Biochemist: How does a small helical binder cover a surface where greasy side chains lie among lysines and arginines, burying the former without stranding charges away from water? Our target is a bacterial DUF4154 domain-containing protein.

Target sequence: MALLVAACLAAGHAPDARAQEAAPSEYQVKAAFLYNFAKFVEWPTEAFQDATSPFVIGVLGNDPFEGALDQTVRGKKVNGRAMAVRRLKEEALGGCHILFISASEKRPLWQILGCLKGSSVLTVGEMESFTQAGGIVNFVMKEGRVRFEINADGAERARLRVSSKLLALAKVVRDGKIGKD

Starting minibinder, 65 residues: SEEGRRNIAFYSDLLRGNAEAMRRFREIVAQGYSPAEILERFQDLFASLSPAEIVRLLDEWFARN

Structural biologist: We can compare each variant with the incumbent, the best design so far. All the structures and binding effects we discuss are computed, and none is measured.

Biochemist: What does p.Gln43Glu do in the binder's third helix?

Structural biologist: It brings a predicted loss. Gln43 rests against target Arg147 and hydrogen-bonds to the backbone of target Leu169. The variant has no reliable pose, but glutamate lacks the amide's hydrogen-bond donor, which may matter more than attraction to arginine.

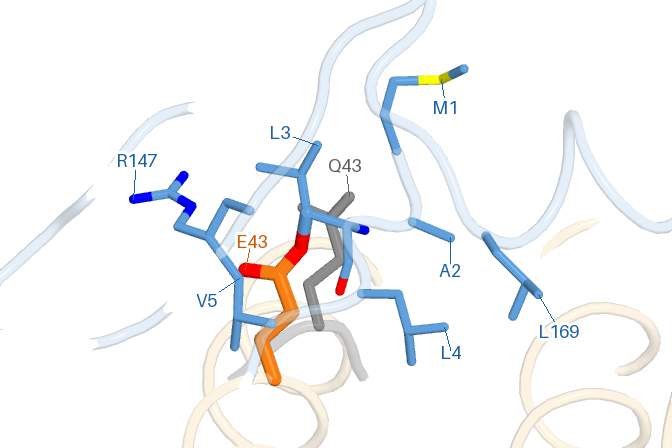
Binder p.Gln43Glu with target Arg147, Leu169 and the N-terminal residues, showing the old side chain in gray, the new in orange and target residues in blue. Dashes in these pictures mark polar contacts in a single prediction; the text goes by what most predictions agree on, which may be fewer bonds.

Biochemist: And p.Glu40Tyr, in the same helix?

Structural biologist: The prediction is essentially unchanged, so the starting design stays. Glu40 forms salt bridges with target Lys142 and Arg147. Tyrosine cannot replace those, which suggests they are dispensable, although its own placement is uncertain.

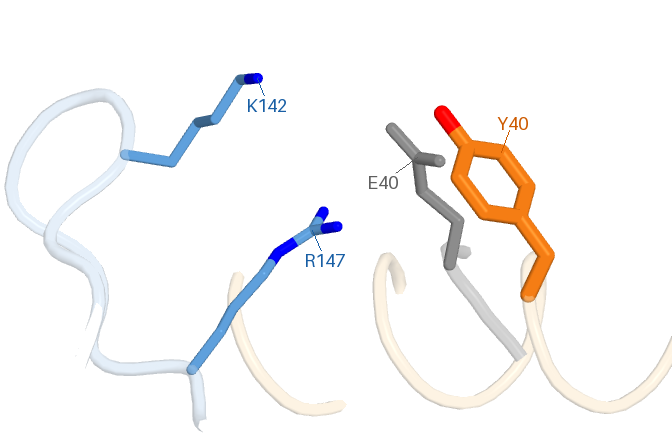
Binder p.Glu40Tyr with target Lys142 and Arg147.

Biochemist: What about p.Leu58Ile in the fourth helix?

Structural biologist: A predicted loss. Leu58 lies against target Phe33 and Asn36. Isoleucine branches closer to the backbone and may fit that helical surface less well, though there is no dependable model of its contacts.

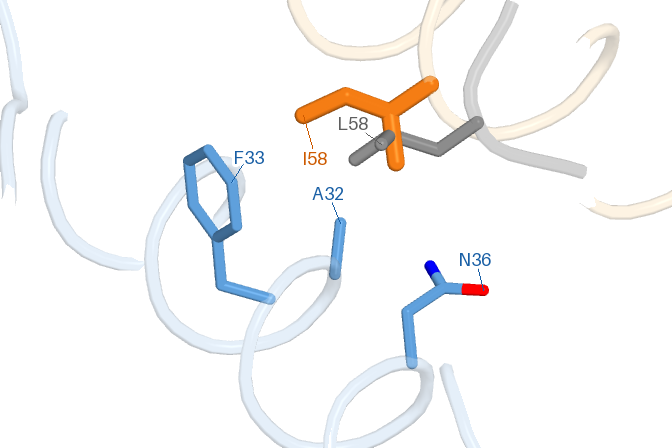
Binder p.Leu58Ile with target Ala32, Phe33 and Asn36.

Biochemist: How does p.Phe10Val fare in the first helix?

Structural biologist: It gives a large predicted gain and becomes the incumbent. Phe10 touches target Lys165, Ala168 and Leu169, and valine gives up Leu169. Binder Tyr11 and Trp61 now reach that leucine, and binder Asn7 meets target Ala168, while binder Pro51 leaves target Val29. The smaller side chain probably lets its neighbours settle closer.

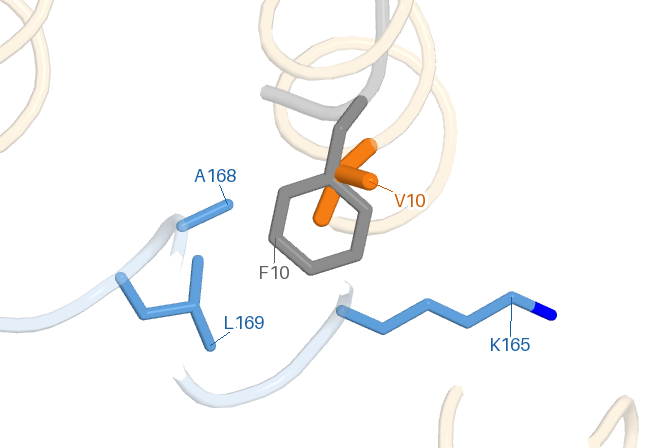
Binder p.Phe10Val with target Lys165, Ala168 and Leu169.

Biochemist: With Val10 in place, what does p.Tyr11Phe do?

Structural biologist: The result is a predicted loss. Both rings contact target Ala168 and Leu169, but only tyrosine hydrogen-bonds to the Ala168 backbone. Losing the hydroxyl seems costly in this setting, even though binder Val10 picks up target Leu169.

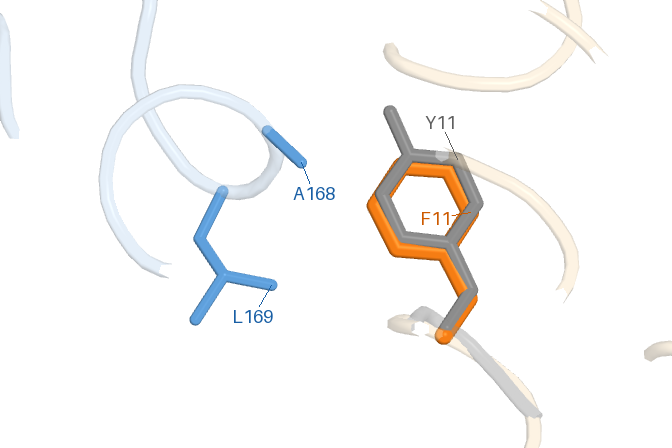
Binder p.Tyr11Phe with target Ala168 and Leu169.

Biochemist: And adding a hydroxyl in the third helix, with p.Phe42Tyr?

Structural biologist: That produces a large predicted loss. Either ring sits against target Leu169, so the contacts do not explain it. One possibility is that the hydroxyl is buried without a partner.

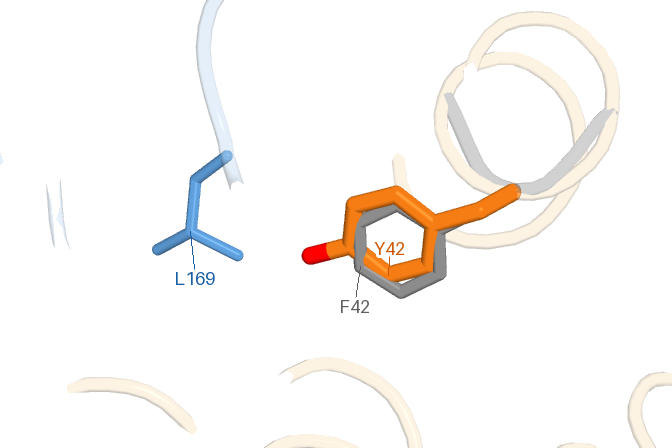
Binder p.Phe42Tyr with target Leu169, the old binder superimposed on the new pose.

Biochemist: What happens with p.Gln43Asp?

Structural biologist: A large loss is predicted, with no trustworthy pose. Aspartate is shorter than glutamine and has no side-chain donor, so it presumably cannot both lie along target Arg147 and preserve the bond to the target's Leu169 backbone.

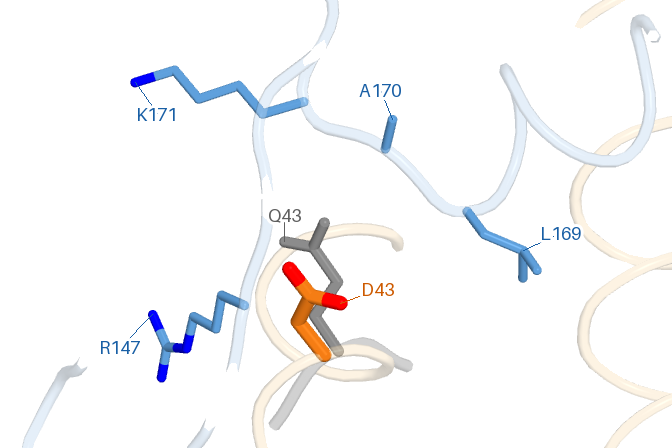
Binder p.Gln43Asp with target Arg147, Leu169, Ala170 and Lys171.

Biochemist: How about p.Gln43Glu + p.Pro51Leu + p.Leu58His?

Structural biologist: Together they give a large predicted loss. In the incumbent, Gln43 engages target Arg147 and Leu169, Pro51 meets target Ser25, and Leu58 covers target Ala32 and Phe33. The variant cannot be placed with confidence. Glu43 is already suspect, but we cannot divide the blame.

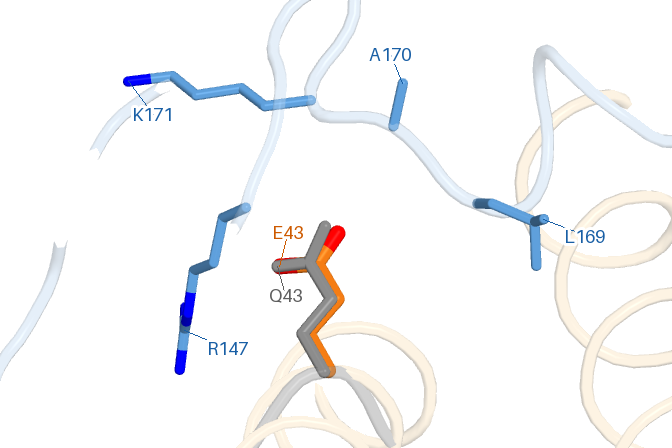
Binder p.Gln43Glu with target Arg147 and Leu169, the variant superimposed on the earlier pose.

Biochemist: What does p.Phe62Ser do, near the binder's C-terminus?

Structural biologist: It earns a predicted gain and joins Val10 in the incumbent. Phe62 contacts target Tyr35, Asn36 and Lys39, and its backbone hydrogen-bonds to that lysine. Serine keeps only the Lys39 interactions. A small polar residue may suit this rather polar patch, though the contacts alone do not account for the gain.

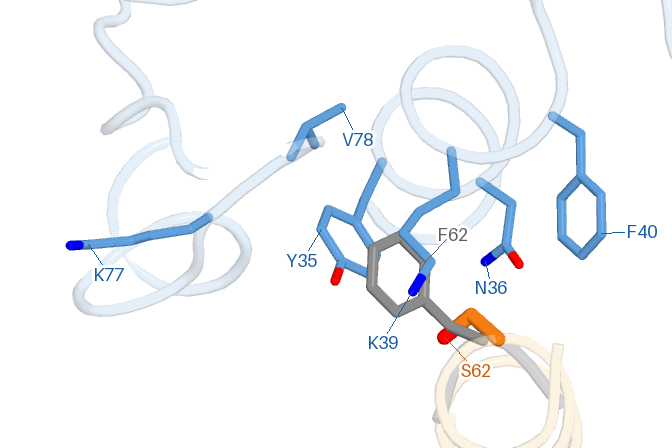
Binder p.Phe62Ser with target Tyr35, Asn36, Lys39 and Phe40.

Biochemist: And p.Tyr11Phe on this new background?

Structural biologist: Again a predicted loss. The ring still meets target Ala168 and Leu169, and the missing hydrogen bond to the Ala168 backbone, with nothing new to offset it, is the likely cost.

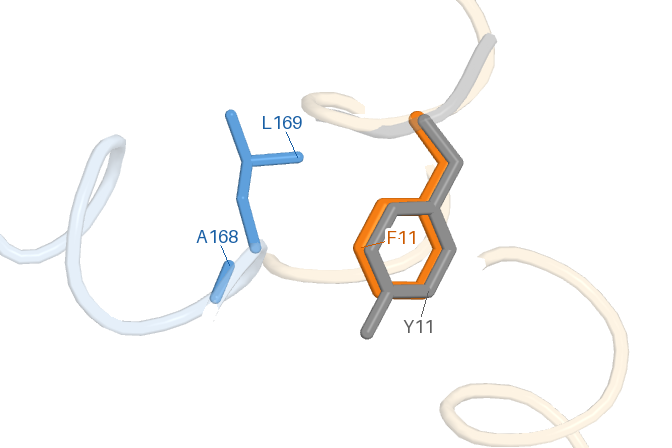
Binder p.Tyr11Phe beside target Ala168 and Leu169.

Biochemist: What comes of p.Val10Glu?

Structural biologist: A large predicted loss. Val10 nestles against target Lys165 and Ala168. Glutamate might seem a partner for the lysine, but no convincing pose emerges. I infer that a carboxylate is too costly to strip of water in this snug spot.

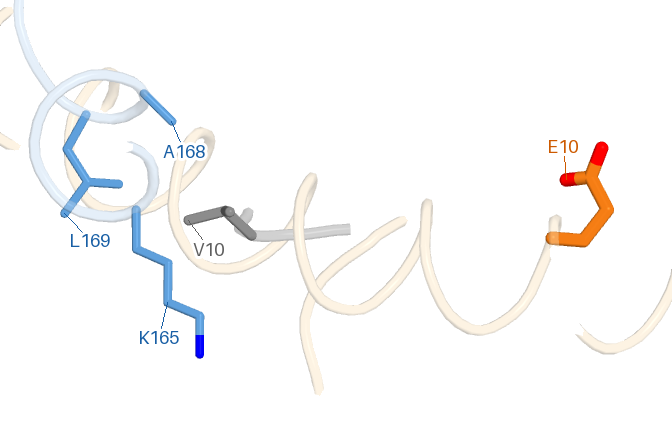
Binder p.Val10Glu with target Lys165, Ala168 and Leu169, the variant overlaid on the earlier pose.

Biochemist: How does p.Leu39Gln compare, in the third helix?

Structural biologist: Predicted binding stays about level, and the incumbent stands. Leu39 only grazes the target from Ala168 to Lys171, whereas glutamine hydrogen-bonds to the backbone of Ala168 and Ala170. Those bonds may merely repay the ones given up with water.

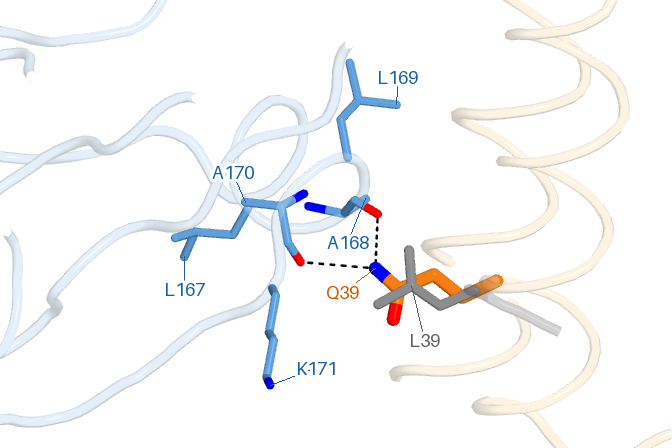
Binder p.Leu39Gln with target Leu167 through Lys171.

Biochemist: And p.Val55Ile in the fourth helix?

Structural biologist: No appreciable change is predicted, so valine stays. Val55 touches target Ala32, and isoleucine also reaches target Gln28 and Val29. There appears to be room for the extra carbon, but little reward.

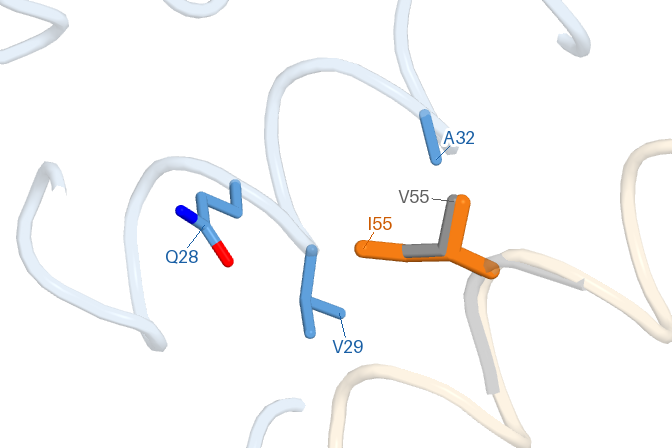
Binder p.Val55Ile with target Gln28, Val29 and Ala32.

Biochemist: What about p.Asn7Arg + p.Leu14Tyr + p.Val55Ile?

Structural biologist: That set shows a large predicted loss. The original residues contact target Ala168, Leu169 and Ala32 respectively, and the new arrangement is uncertain. Since Ile55 alone is neutral, I suspect crowding by one or both of the larger first-helix residues.

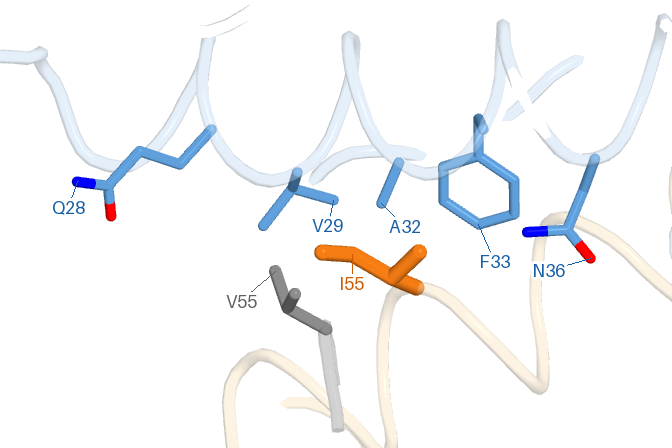
Binder p.Val55Ile with target Gln28, Val29 and Ala32, the variant overlaid on the earlier pose.

Biochemist: How does p.Leu39Tyr + p.Glu40Ala + p.Leu58Phe turn out?

Structural biologist: As a predicted loss. Tyr39 meets target Ala170 and bonds to the target's Lys171 backbone, Phe58 trades target Ala32 for Asn36 while keeping Phe33, and binder Ser62 bonds to that asparagine. However, Ala40 forfeits the salt bridges to target Lys142 and Arg147, and binder Gln43 loses a hydrogen bond to that arginine. No single mutation can be held responsible.

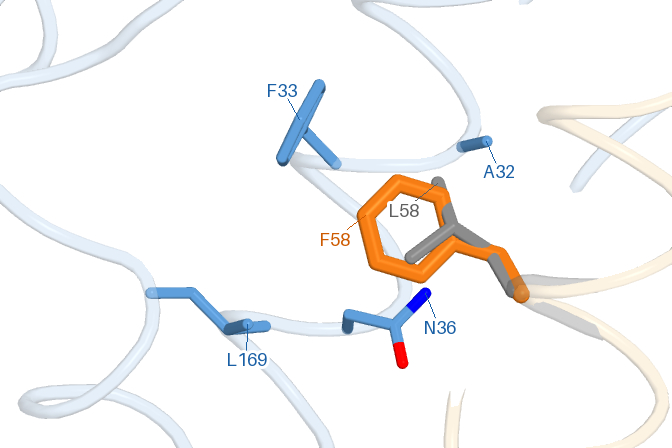
Binder p.Leu58Phe with target Ala32, Phe33, Asn36 and Leu169.

Biochemist: What does p.Leu58Asp do?

Structural biologist: It causes a large predicted loss, and the binder shifts. Leu58 covers target Ala32 and Phe33, but aspartate ends up by target Ala2 and Val5. Binder Ala47, Pro51 and Ile54 lose target Arg145, Ser25 and Val29 respectively. The hydrophobic patch probably cannot accommodate a charge.

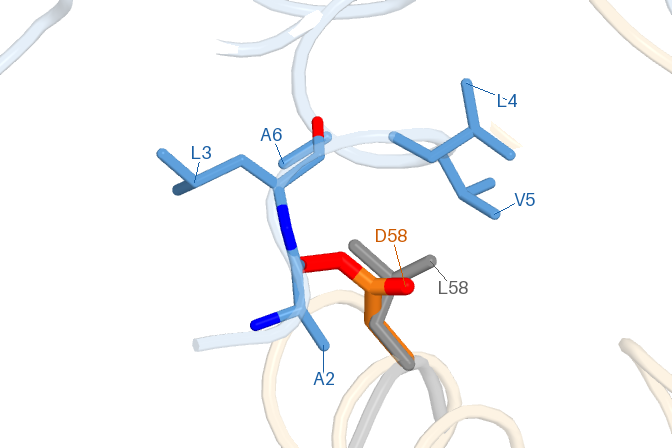
Binder p.Leu58Asp with target Ala2 through Ala6, the old binder superimposed on the new pose.

Biochemist: And p.Tyr11Phe + p.Ile38Thr + p.Ser50Pro?

Structural biologist: A predicted gain, and all three enter the incumbent. Phe11 keeps target Ala168 and Leu169 without tyrosine's hydrogen bond. Binder positions 38, in the third helix, and 50, in a loop, make no lasting target contact before or after. Binder Gln43 stops leaning on target Arg147, settles against Leu169 and bonds to the Ala168 and Ala170 backbone, while binder Asn7 and Phe42 lose their contacts. Since Phe11 alone is a loss, Thr38, Pro50 or both may compensate by adjusting how the helices sit.

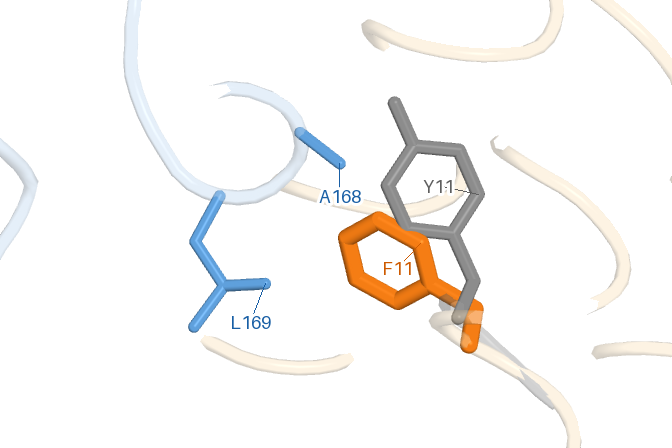
Binder p.Tyr11Phe near target Ala168 and Leu169.

Biochemist: What about p.Asn7Met + p.Phe11Leu + p.Phe46Ser?

Structural biologist: The prediction is a large loss. Met7 contacts target Ala168 more fully than asparagine does, but Leu11 only skims target Ala168 and Leu169, and Ser46 loses a faint touch on target Phe33. Binder Gln43 returns to target Arg147, surrendering its new backbone bonds and Leu169 packing. Removing the rings may loosen this region, though the effects cannot be separated.

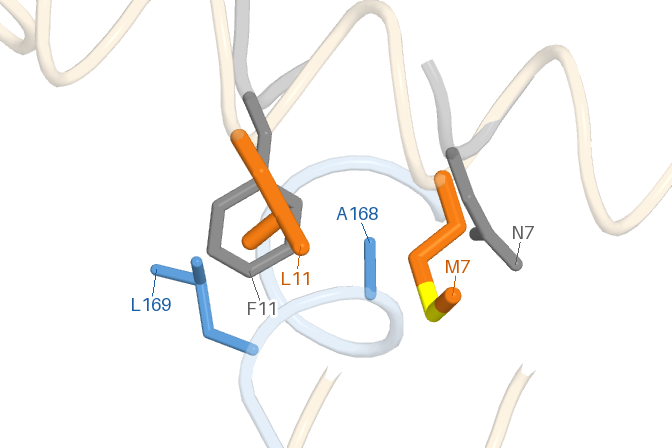
Binder p.Phe11Leu + p.Asn7Met with target Ala168 and Leu169.

Biochemist: Which design ranks highest overall?

Structural biologist: The one carrying p.Phe10Val + p.Tyr11Phe + p.Ile38Thr + p.Ser50Pro + p.Phe62Ser. It shows a large predicted gain over the start, with a confidently modelled interface.

Its sequence: SEEGRRNIAVFSDLLRGNAEAMRRFREIVAQGYSPAETLERFQDLFASLPPAEIVRLLDEWSARN

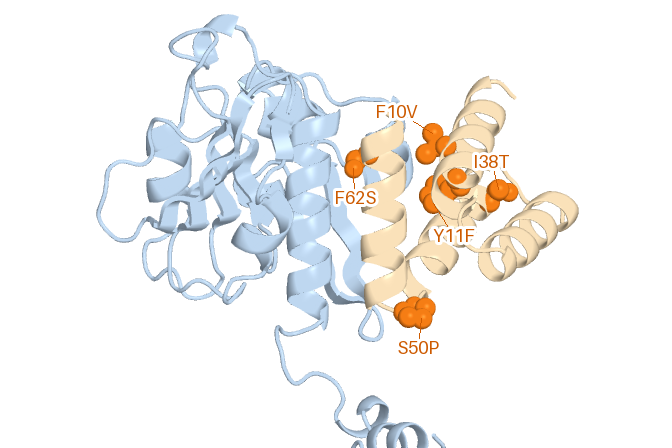
The whole complex, with the target pale blue, the binder pale orange and side chains that differ from the start as orange spheres.

Biochemist: So what does this target want from a binder?

Structural biologist: The predictions favor closely fitted hydrophobic side chains on two target helices. Around target Lys165, Ala168 and Leu169, that means compact Val10, an aromatic ring at binder position 11, Leu14 and Trp61. Tyrosine is preferred at 11 when that position alone changes, while phenylalanine does well alongside Thr38 and Pro50. Along the target helix from Ser25 to Phe40, binder Pro51, Ile54, Val55, Leu58 and Trp61 supply the packing, and serine outranks phenylalanine at binder position 62.

Among polar contacts, they favor the neutral amide of binder Gln43, bonded to the target backbone. Binder Glu40 and Asp44 pair with target Lys142 and Arg147, and binder Asp59 with target Lys76, although Glu40 appears replaceable. They disfavor acids at binder positions 10, 43 and 58, isoleucine at 58 and tyrosine at 42. Extra contacts at binder positions 39 or 55 bring no predicted gain by themselves.